Tuning a minibinder against Bm10515

The target is Bm10515, from the nematode group Spiruromorpha: MASVTLFARVAATVVMLTANTNALVCYENDESGKVYEISNESWDYCVFIPGYEESRVFGIGPEVDWTKTYDEAFSTSDKIYQVLSICLLEKYDFGQLNPKSAIDPSESVEFIFRCICSYDRCNSATTFSNYLKTIKLDNASSSAEKN

The starting design is a 94-residue minibinder: GMLKELDNYEEILEMMKALSGGKDPEAGELVDEGLEMVAELREMLEEVDEDDEDVQEFFDDLQDIMIILYIRLSRRDPRSHFQVMSRVPEIRKQ

Backbone model:
Amino acid sequence: MASVTLFARVAATVVMLTANTNALVCYENDESGKVYEISNESWDYCVFIPGYEESRVFGIGPEVDWTKTYDEAFSTSDKIYQVLSICLLEKYDFGQLNPKSAIDPSESVEFIFRCICSYDRCNSATTFSNYLKTIKLDNASSSAEKN
Amino acid sequence: GMLKELDNYEEILEMMKALSGGKDPEAGELVDEGLEMVAELREMLEEVDEDDEDVQEFFDDLQDIMIILYIRLSRRDPRSHFQVMSRVPEIRKQ
């Protein structure tokens, strides 16, 4: 009686602790182009930016105020419908900060294409085509329970 | 007003400095120049109104430093850019 109860409580505690310590693992590269796997409990998403000589990858969390917007989009997912990634083409018109700028108008605009995903190591690809392929392969099977 | 805008730019510049960690010395020099310009503009505003032509011209120069920094950051430090840019829309939400 006591030994069975003790084992059950210990097992339940261990399961609860491991479930509560799940950290998101994202790829992150540095200036040299080296890619690392980084685990961080504060991260909500992994980021992939194609379009350089090499991709840029990193994790993000609350330090990026926009994660609340991404939360809303991903929350539309359910058992059947899943948002696996969000990709955005963004334009920053920095010339709006100074209409009298001496900077050439074409040099005051920046375009950024970035993709966001929310599961471990989802941002491993080096090209956008490979990113899409990897996301699809990672999620290729039904997760429905079978009898 | 301009004093509020200077407070906002100072905050952004300090964030850039903290996030840089010395990895981009050219950006660091521009950040330091921007901070010096903020301080100088505050001193000028103790003597003249923000509508003063020389004040406005100096402020325009500061804004160009910020533009250069935003562009450079997006190209060289996407993580920091992502963090910084999420603050910029909040500052100019009007």
């Amino acid at each position: 009686m006591a030994s069975v109860t003790l084992f059950a409580r210990v097992a339940a505690t261990v399961v609860m602790l491991t479930a509560n310590t799940n950290a998101l693992v994202c790829y992150e590269n540095d200036e040299s182009g080296k890619v690392y796997e980084i685990s961080n409990e504060s991260w909500d998403y992994c980021v992939f930016i194609p379009g350089y000589e090499e991709s840029r990858v990193f994790g993000i969390g609350p330090e990026v105020d926009w994660t609340k917007t991404y939360d809303e989009a991903f929350s539309t997912s359910d058992k059947i419908y899943q948002v696996l990634s969000i990709c955005l083409l963004e334009k920053y018109d920095f010339g709006q900060l100074n209409p009298k700028s001496a900077i050439d108008p074409s040099e005051s605009v920046e375009f950024i294409f970035r993709c966001i995903c929310s599961y471990d190591r989802c941002n491993s690809a080096t090209t956008f085509s490979n990113y899409l392929k990897t996301i699809k392969l990672d999620n290729a099977s039904s997760s429905a329970e079978k009898n | 007003g301009m004093l509020k805008e200077l407070d906002n730019y100072e905050e952004i510049l300090e964030m850039m400095k903290a996030l840089s960690g010395g990895k981009d010395p050219e950006a660091g020099e521009l950040v330091d120049e921007g901070l010096e310009m903020v301080a100088e503009l505050r001193e000028m505003l103790e003597e003249v109104d923000e509508d003063d032509e020389d004040v406005q011209e100096f402020f325009d120069d500061l804004q160009d430093i910020m533009i250069i920094l935003y562009i450079r950051l997006s190209r060289r430090d996407p993580r920091s850019h992502f963090q910084v840019m999420s603050r910029v829309p909040e500052i100019r939400k009007q």

The binder's helix 3 lies against target F94, L97 and the loop from N98 to I103, and reaches target E110. Helix 4 covers an aromatic patch formed by target F58, W66 and Y92, with the charged E28 and R114 nearby. All structures and effects on binding here come from computation, not experiment. Each round modifies the best design so far, the incumbent.

1. After E90Q, does the binder hold the target more or less avidly? Result: More avidly, by prediction. In helix 4, the glutamate has no lasting partner, whereas glutamine rests against target L97, perhaps because a neutral amide is easier to place beside leucine. Binder F82 also shifts its contacts. E90Q is carried forward.

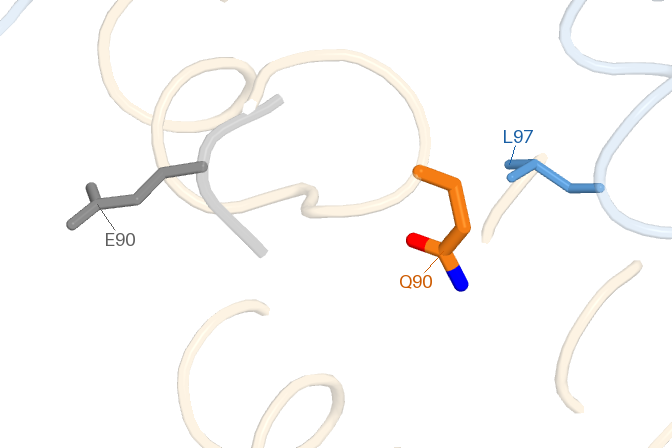
E90Q near target L97, with the old binder laid onto the new pose: old side chain gray, new one orange, target residues blue. Throughout, dashed lines are the polar contacts of just the one model drawn; the discussion ignores those that don't recur across predictions.

2. Do I67Y, Y70L and K93V strengthen binding? Result: No, predicted binding gets far weaker. In the incumbent, I67 and Y70 both cover target F94 and L97, while K93 only grazes target W66. The variant cannot be placed reliably, so disrupted hydrophobic packing is just a guess.

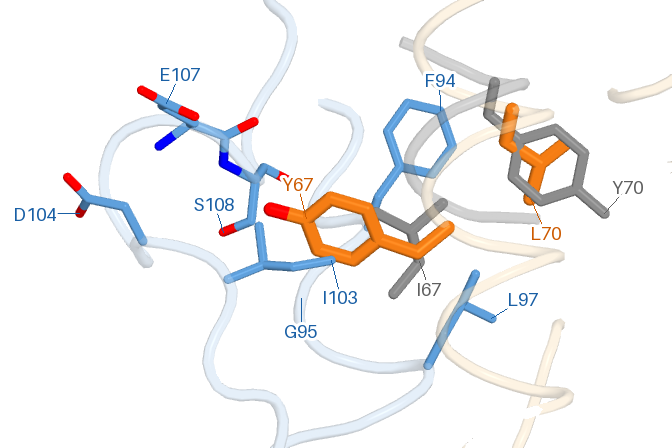
I67Y and Y70L beside target F94, L97 and I103.

3. Can I make D60Q, Q63T and F82Y without losing binding? Result: Yes, binding is expected to hold steady. Binder position 60 keeps its contacts, while T63 loses glutamine's hydrogen bond to the target L97 backbone. The new tyrosine adds hydrogen bonds to target E90 and R114. Gains and losses may cancel, and the incumbent stays.

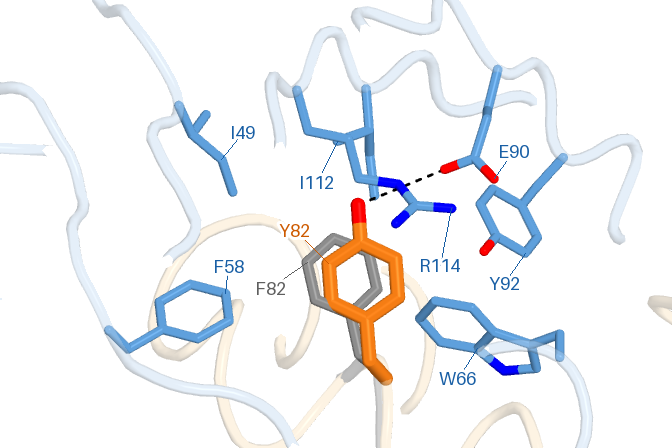
F82Y among target F58, W66, E90 and R114.

4. Is binding preserved, improved or reduced following D60V, Q63G and R79K? Result: Improved, in the model. Binder K79 forms a salt bridge with target E28, which the incumbent's arginine lacks. V60 retains the hydrogen bond to target N98, since it comes from the backbone, while G63 gives up the bond to target L97. The new charge pair may help, though no substitution is tested alone. All three are kept.

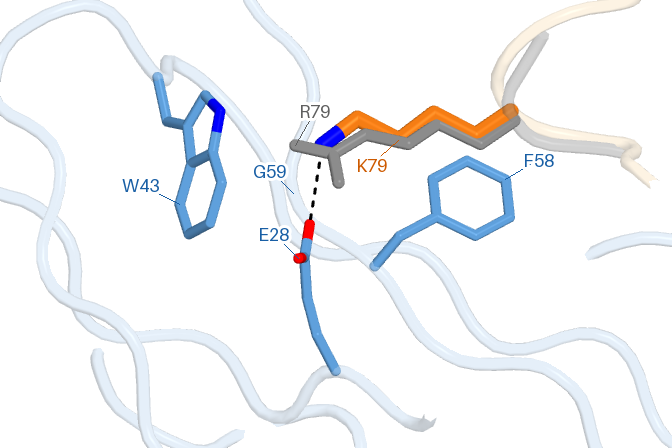
R79K with target E28 and F58.

5. With R75G, does the binder bind more or less avidly? Result: Far less avidly, the prediction says. Near the end of helix 3, the arginine lies along target E110 and pairs with its charge. Glycine does neither, and its flexibility may also loosen the helix. R75 stays.

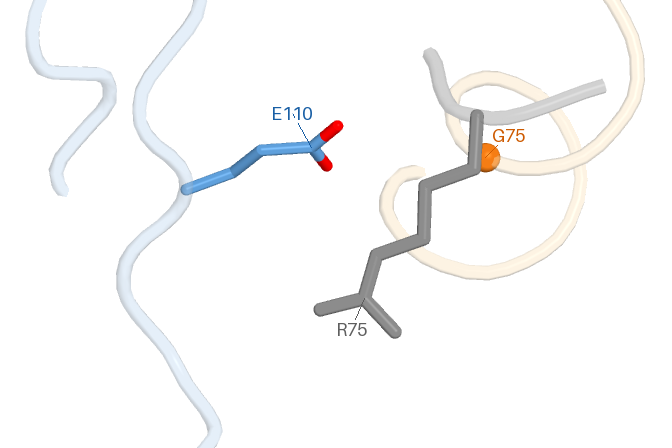
R75G opposite target E110.

6. Do R75A, K79L and F82L tighten the binder's hold? Result: No, computed binding weakens. The salt bridges to target E110 and E28 disappear, although both leucines still touch target F58. Losing the partners of those acidic residues is a plausible cause, and the variant is dropped.

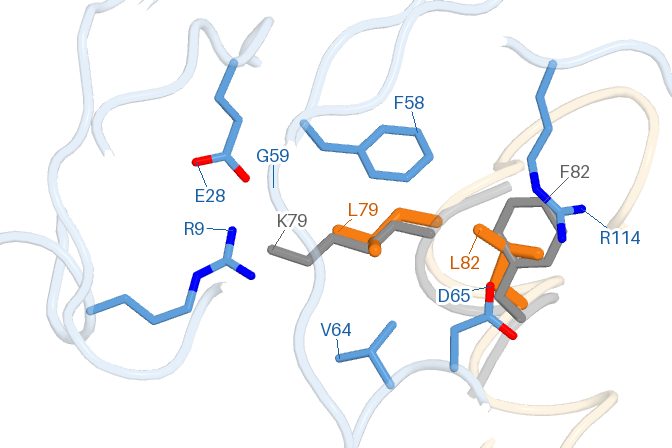
F82L and K79L near target E28, F58 and R114.

7. Can I introduce S74V, R75E and F82A without sacrificing binding? Result: No, binding is predicted to drop sharply. Valine cannot make serine's hydrogen bond to target E110, and binder E75 puts a negative charge beside that same residue. A82 no longer reaches target F58 or R114. Repulsion and lost packing probably both contribute, and the incumbent stands.

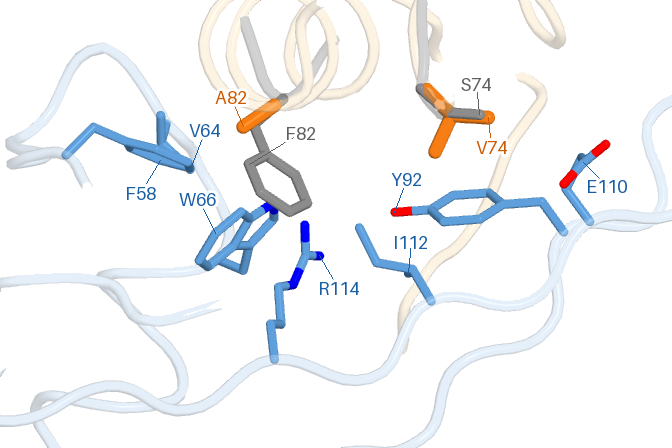
F82A and S74V with target F58, W66, E110 and R114.

8. Following H81F, F82D and P89F, is binding preserved, improved or reduced? Result: Improved, as computed. In helix 4, F81 keeps histidine's contact with target Y92 and extends to target F94 and I112. F89 meets target W66 and Y92, where proline had no stable contact. D82 forms a salt bridge with target R114, and binder R76 gains one with target E31. Fuller aromatic packing and matched charges both seem to suit this surface, but their effects cannot be separated. This becomes the incumbent.

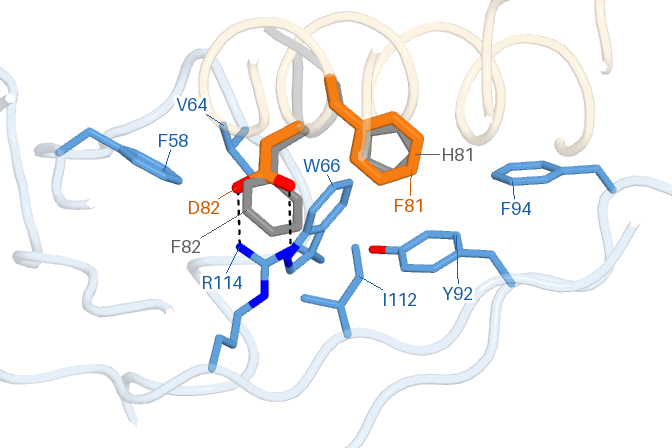
F82D and H81F among target Y92, F94, I112 and R114.

9. After R76K, is the target bound more or less avidly? Result: Apparently neither; predicted binding looks unchanged. At the end of helix 3, lysine keeps the backbone hydrogen bond to target R56 but loses the salt bridge to target E31, suggesting that this pair adds little. The incumbent keeps R76.

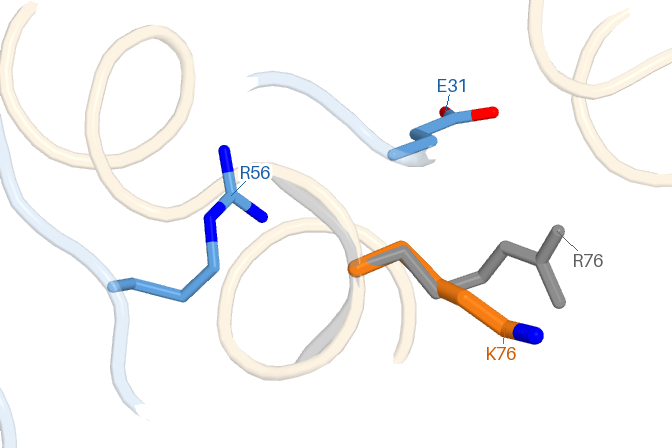
R76K beside target E31 and R56.

10. Do V60A, S74A and D82L strengthen binding? Result: No, modelled binding stays about the same. A60 preserves valine's contacts, and binder position 74 only brushes the target either way. L82 gives up the salt bridge but still lies against target F58 and R114, so a negative charge here appears optional. None is adopted.

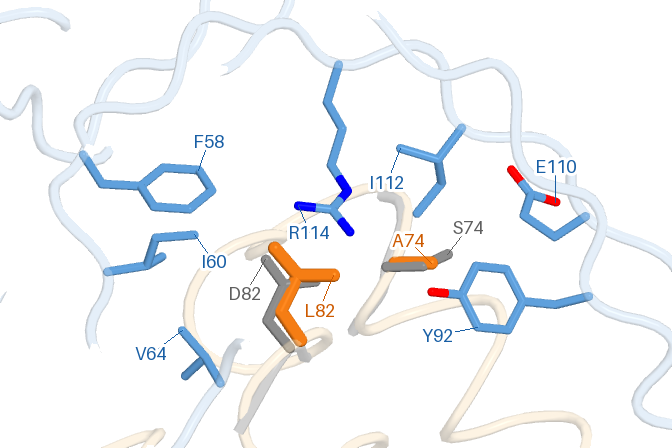
D82L and S74A near target F58, E110, I112 and R114.

11. Can I order I71L without worrying about losing binding? Result: Yes, binding is predicted to hold. Either side chain reaches from helix 3 to target F94, as one might expect of equally sized hydrophobic residues. With nothing gained, I71 remains.

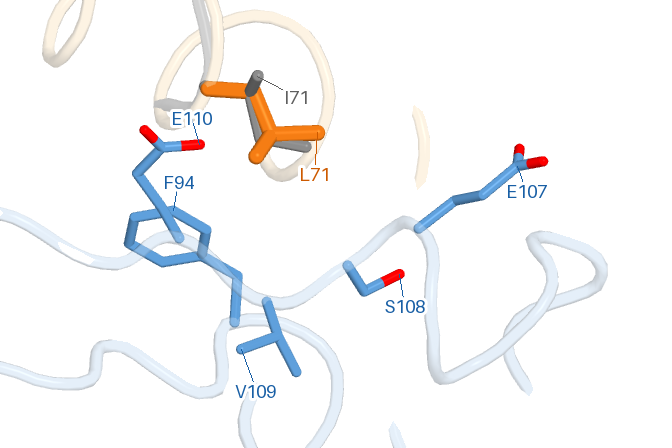
I71L with target F94 and S108.

12. Do D64N, D82Q and R92I leave binding preserved, improved or reduced? Result: Reduced, by prediction. Binder N64 still engages the target loop but loses aspartate's hydrogen bond to target N98. Q82 forfeits the salt bridge to target R114 and most of its packing, while I92 maintains contact with target L97. The first two substitutions look the likelier causes, and the set is discarded.

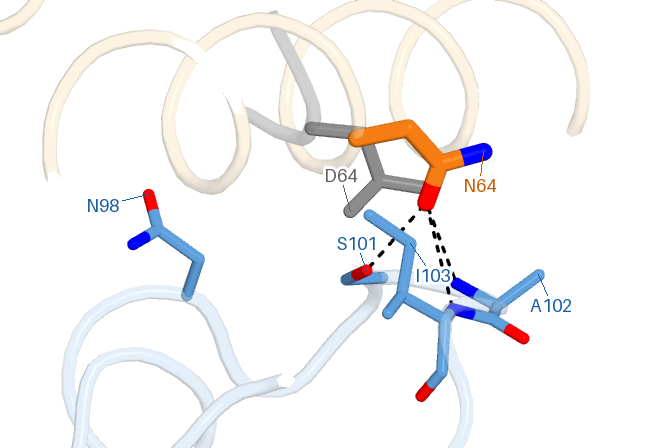
D64N against target N98, S101, A102 and I103.

13. After R75K, D82S and R92S, does the binder bind more or less avidly? Result: Less avidly, the model suggests. K75 still pairs with target E110 but lacks arginine's packing. S82 offers target R114 a hydrogen bond in place of a salt bridge, and S92 falls short of target L97. These small losses may add up, and the incumbent stays.

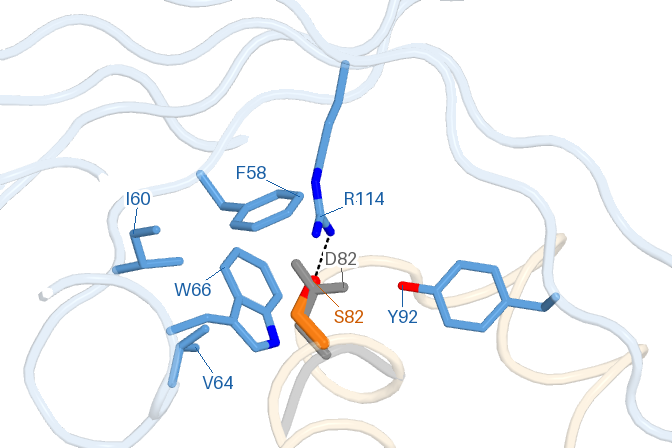
D82S near target V64, W66 and R114.

14. Do V60I, D64N and S86H make binding stronger? Result: No, it is predicted to be much weaker. Binder positions 60 and 64 both lose their hydrogen bonds to target N98. In helix 4, the bulkier H86 reaches target E63, but it and binder M85 lose touch with target W66. Both helices appear less well seated, and nothing is kept.

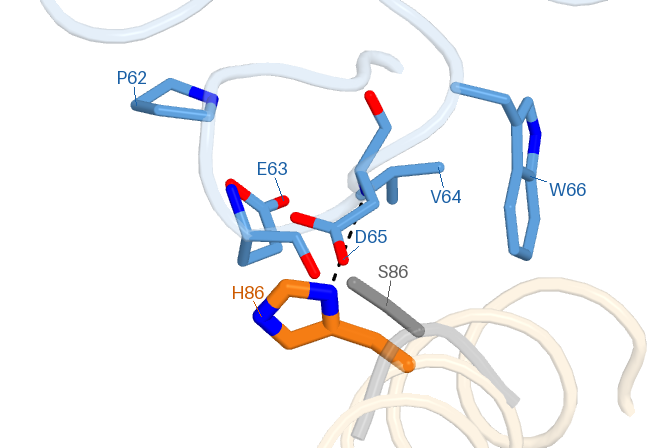
S86H alongside target E63, V64, D65 and W66.

15. Can I make D64Y, P78Q and Q83K and still keep binding? Result: No, a steep drop is expected. In the incumbent, D64 hydrogen-bonds to the target loop, P78 nestles against target I49, R56 and F58, and Q83 touches target E63. No trustworthy arrangement emerges for the variant, so contacts cannot identify the cause. It is set aside.

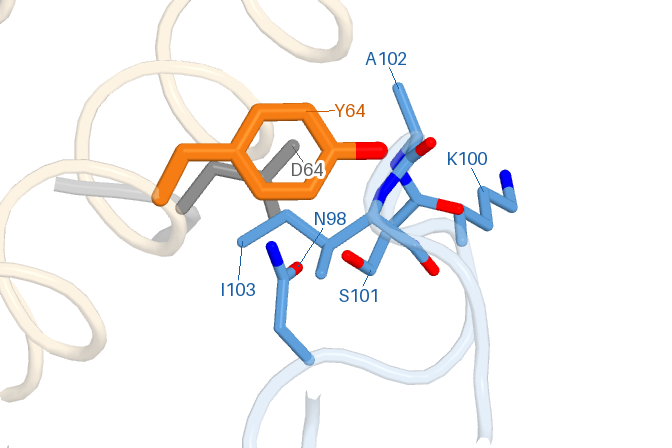
D64Y, with the variant laid onto the earlier design's pose, near target N98, S101 and I103.

16. Is binding preserved, improved or reduced following V60Y, S74K and R75H? Result: Preserved, in the prediction. Y60 keeps the backbone bond to target N98. H75 trades arginine's salt bridge to target E110 for a hydrogen bond, while binder K74 forms its own bridge to that glutamate, possibly compensating. The incumbent is retained.

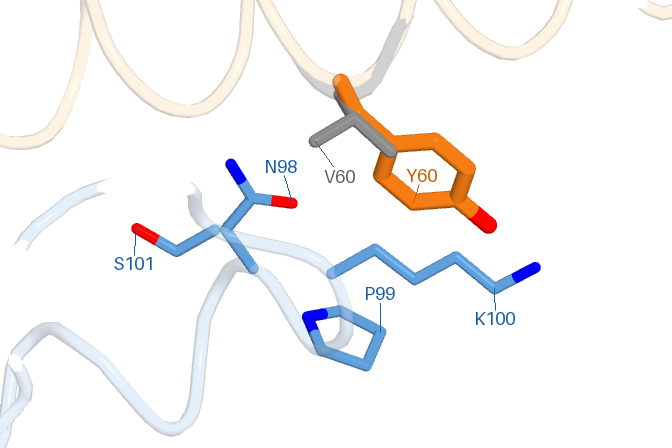
V60Y beside target N98, P99 and K100.

The best design comes from round 8. It carries D60V, Q63G, R79K, H81F, F82D, P89F and E90Q, has a confidently modelled interface, and is predicted to bind far better than the start.

Its sequence is: GMLKELDNYEEILEMMKALSGGKDPEAGELVDEGLEMVAELREMLEEVDEDDEDVQEFFVDLGDIMIILYIRLSRRDPKSFDQVMSRVFQIRKQ

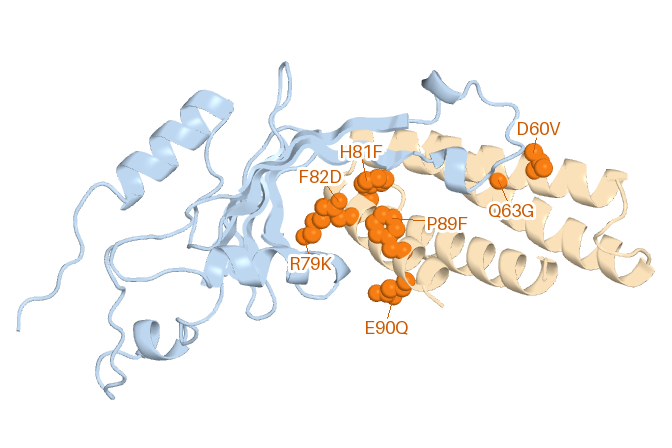
The final complex, with the target pale blue, the binder pale orange and side chains that differ from the start as orange spheres.

So what does Bm10515 want from a binder? The predictions favor hydrophobic cover over target W66, Y92, F94 and L97, supplied by binder I67, Y70, F81, M85, F89 and either isoleucine or leucine at 71. Around that core, they favor designs with binder D64 bonded to the target loop, R75 paired with target E110, K79 facing target E28 and a neutral glutamine at binder position 90. Binder position 60 bonds through its backbone and accepts varied side chains, while 82 accommodates aspartate or leucine.

The clearest thing to avoid is leaving target E110 without a positive partner. Replacing binder D64, putting histidine at 86 or changing I67 and Y70 together also accompanies weaker predicted binding, though those warnings rest on combined substitutions.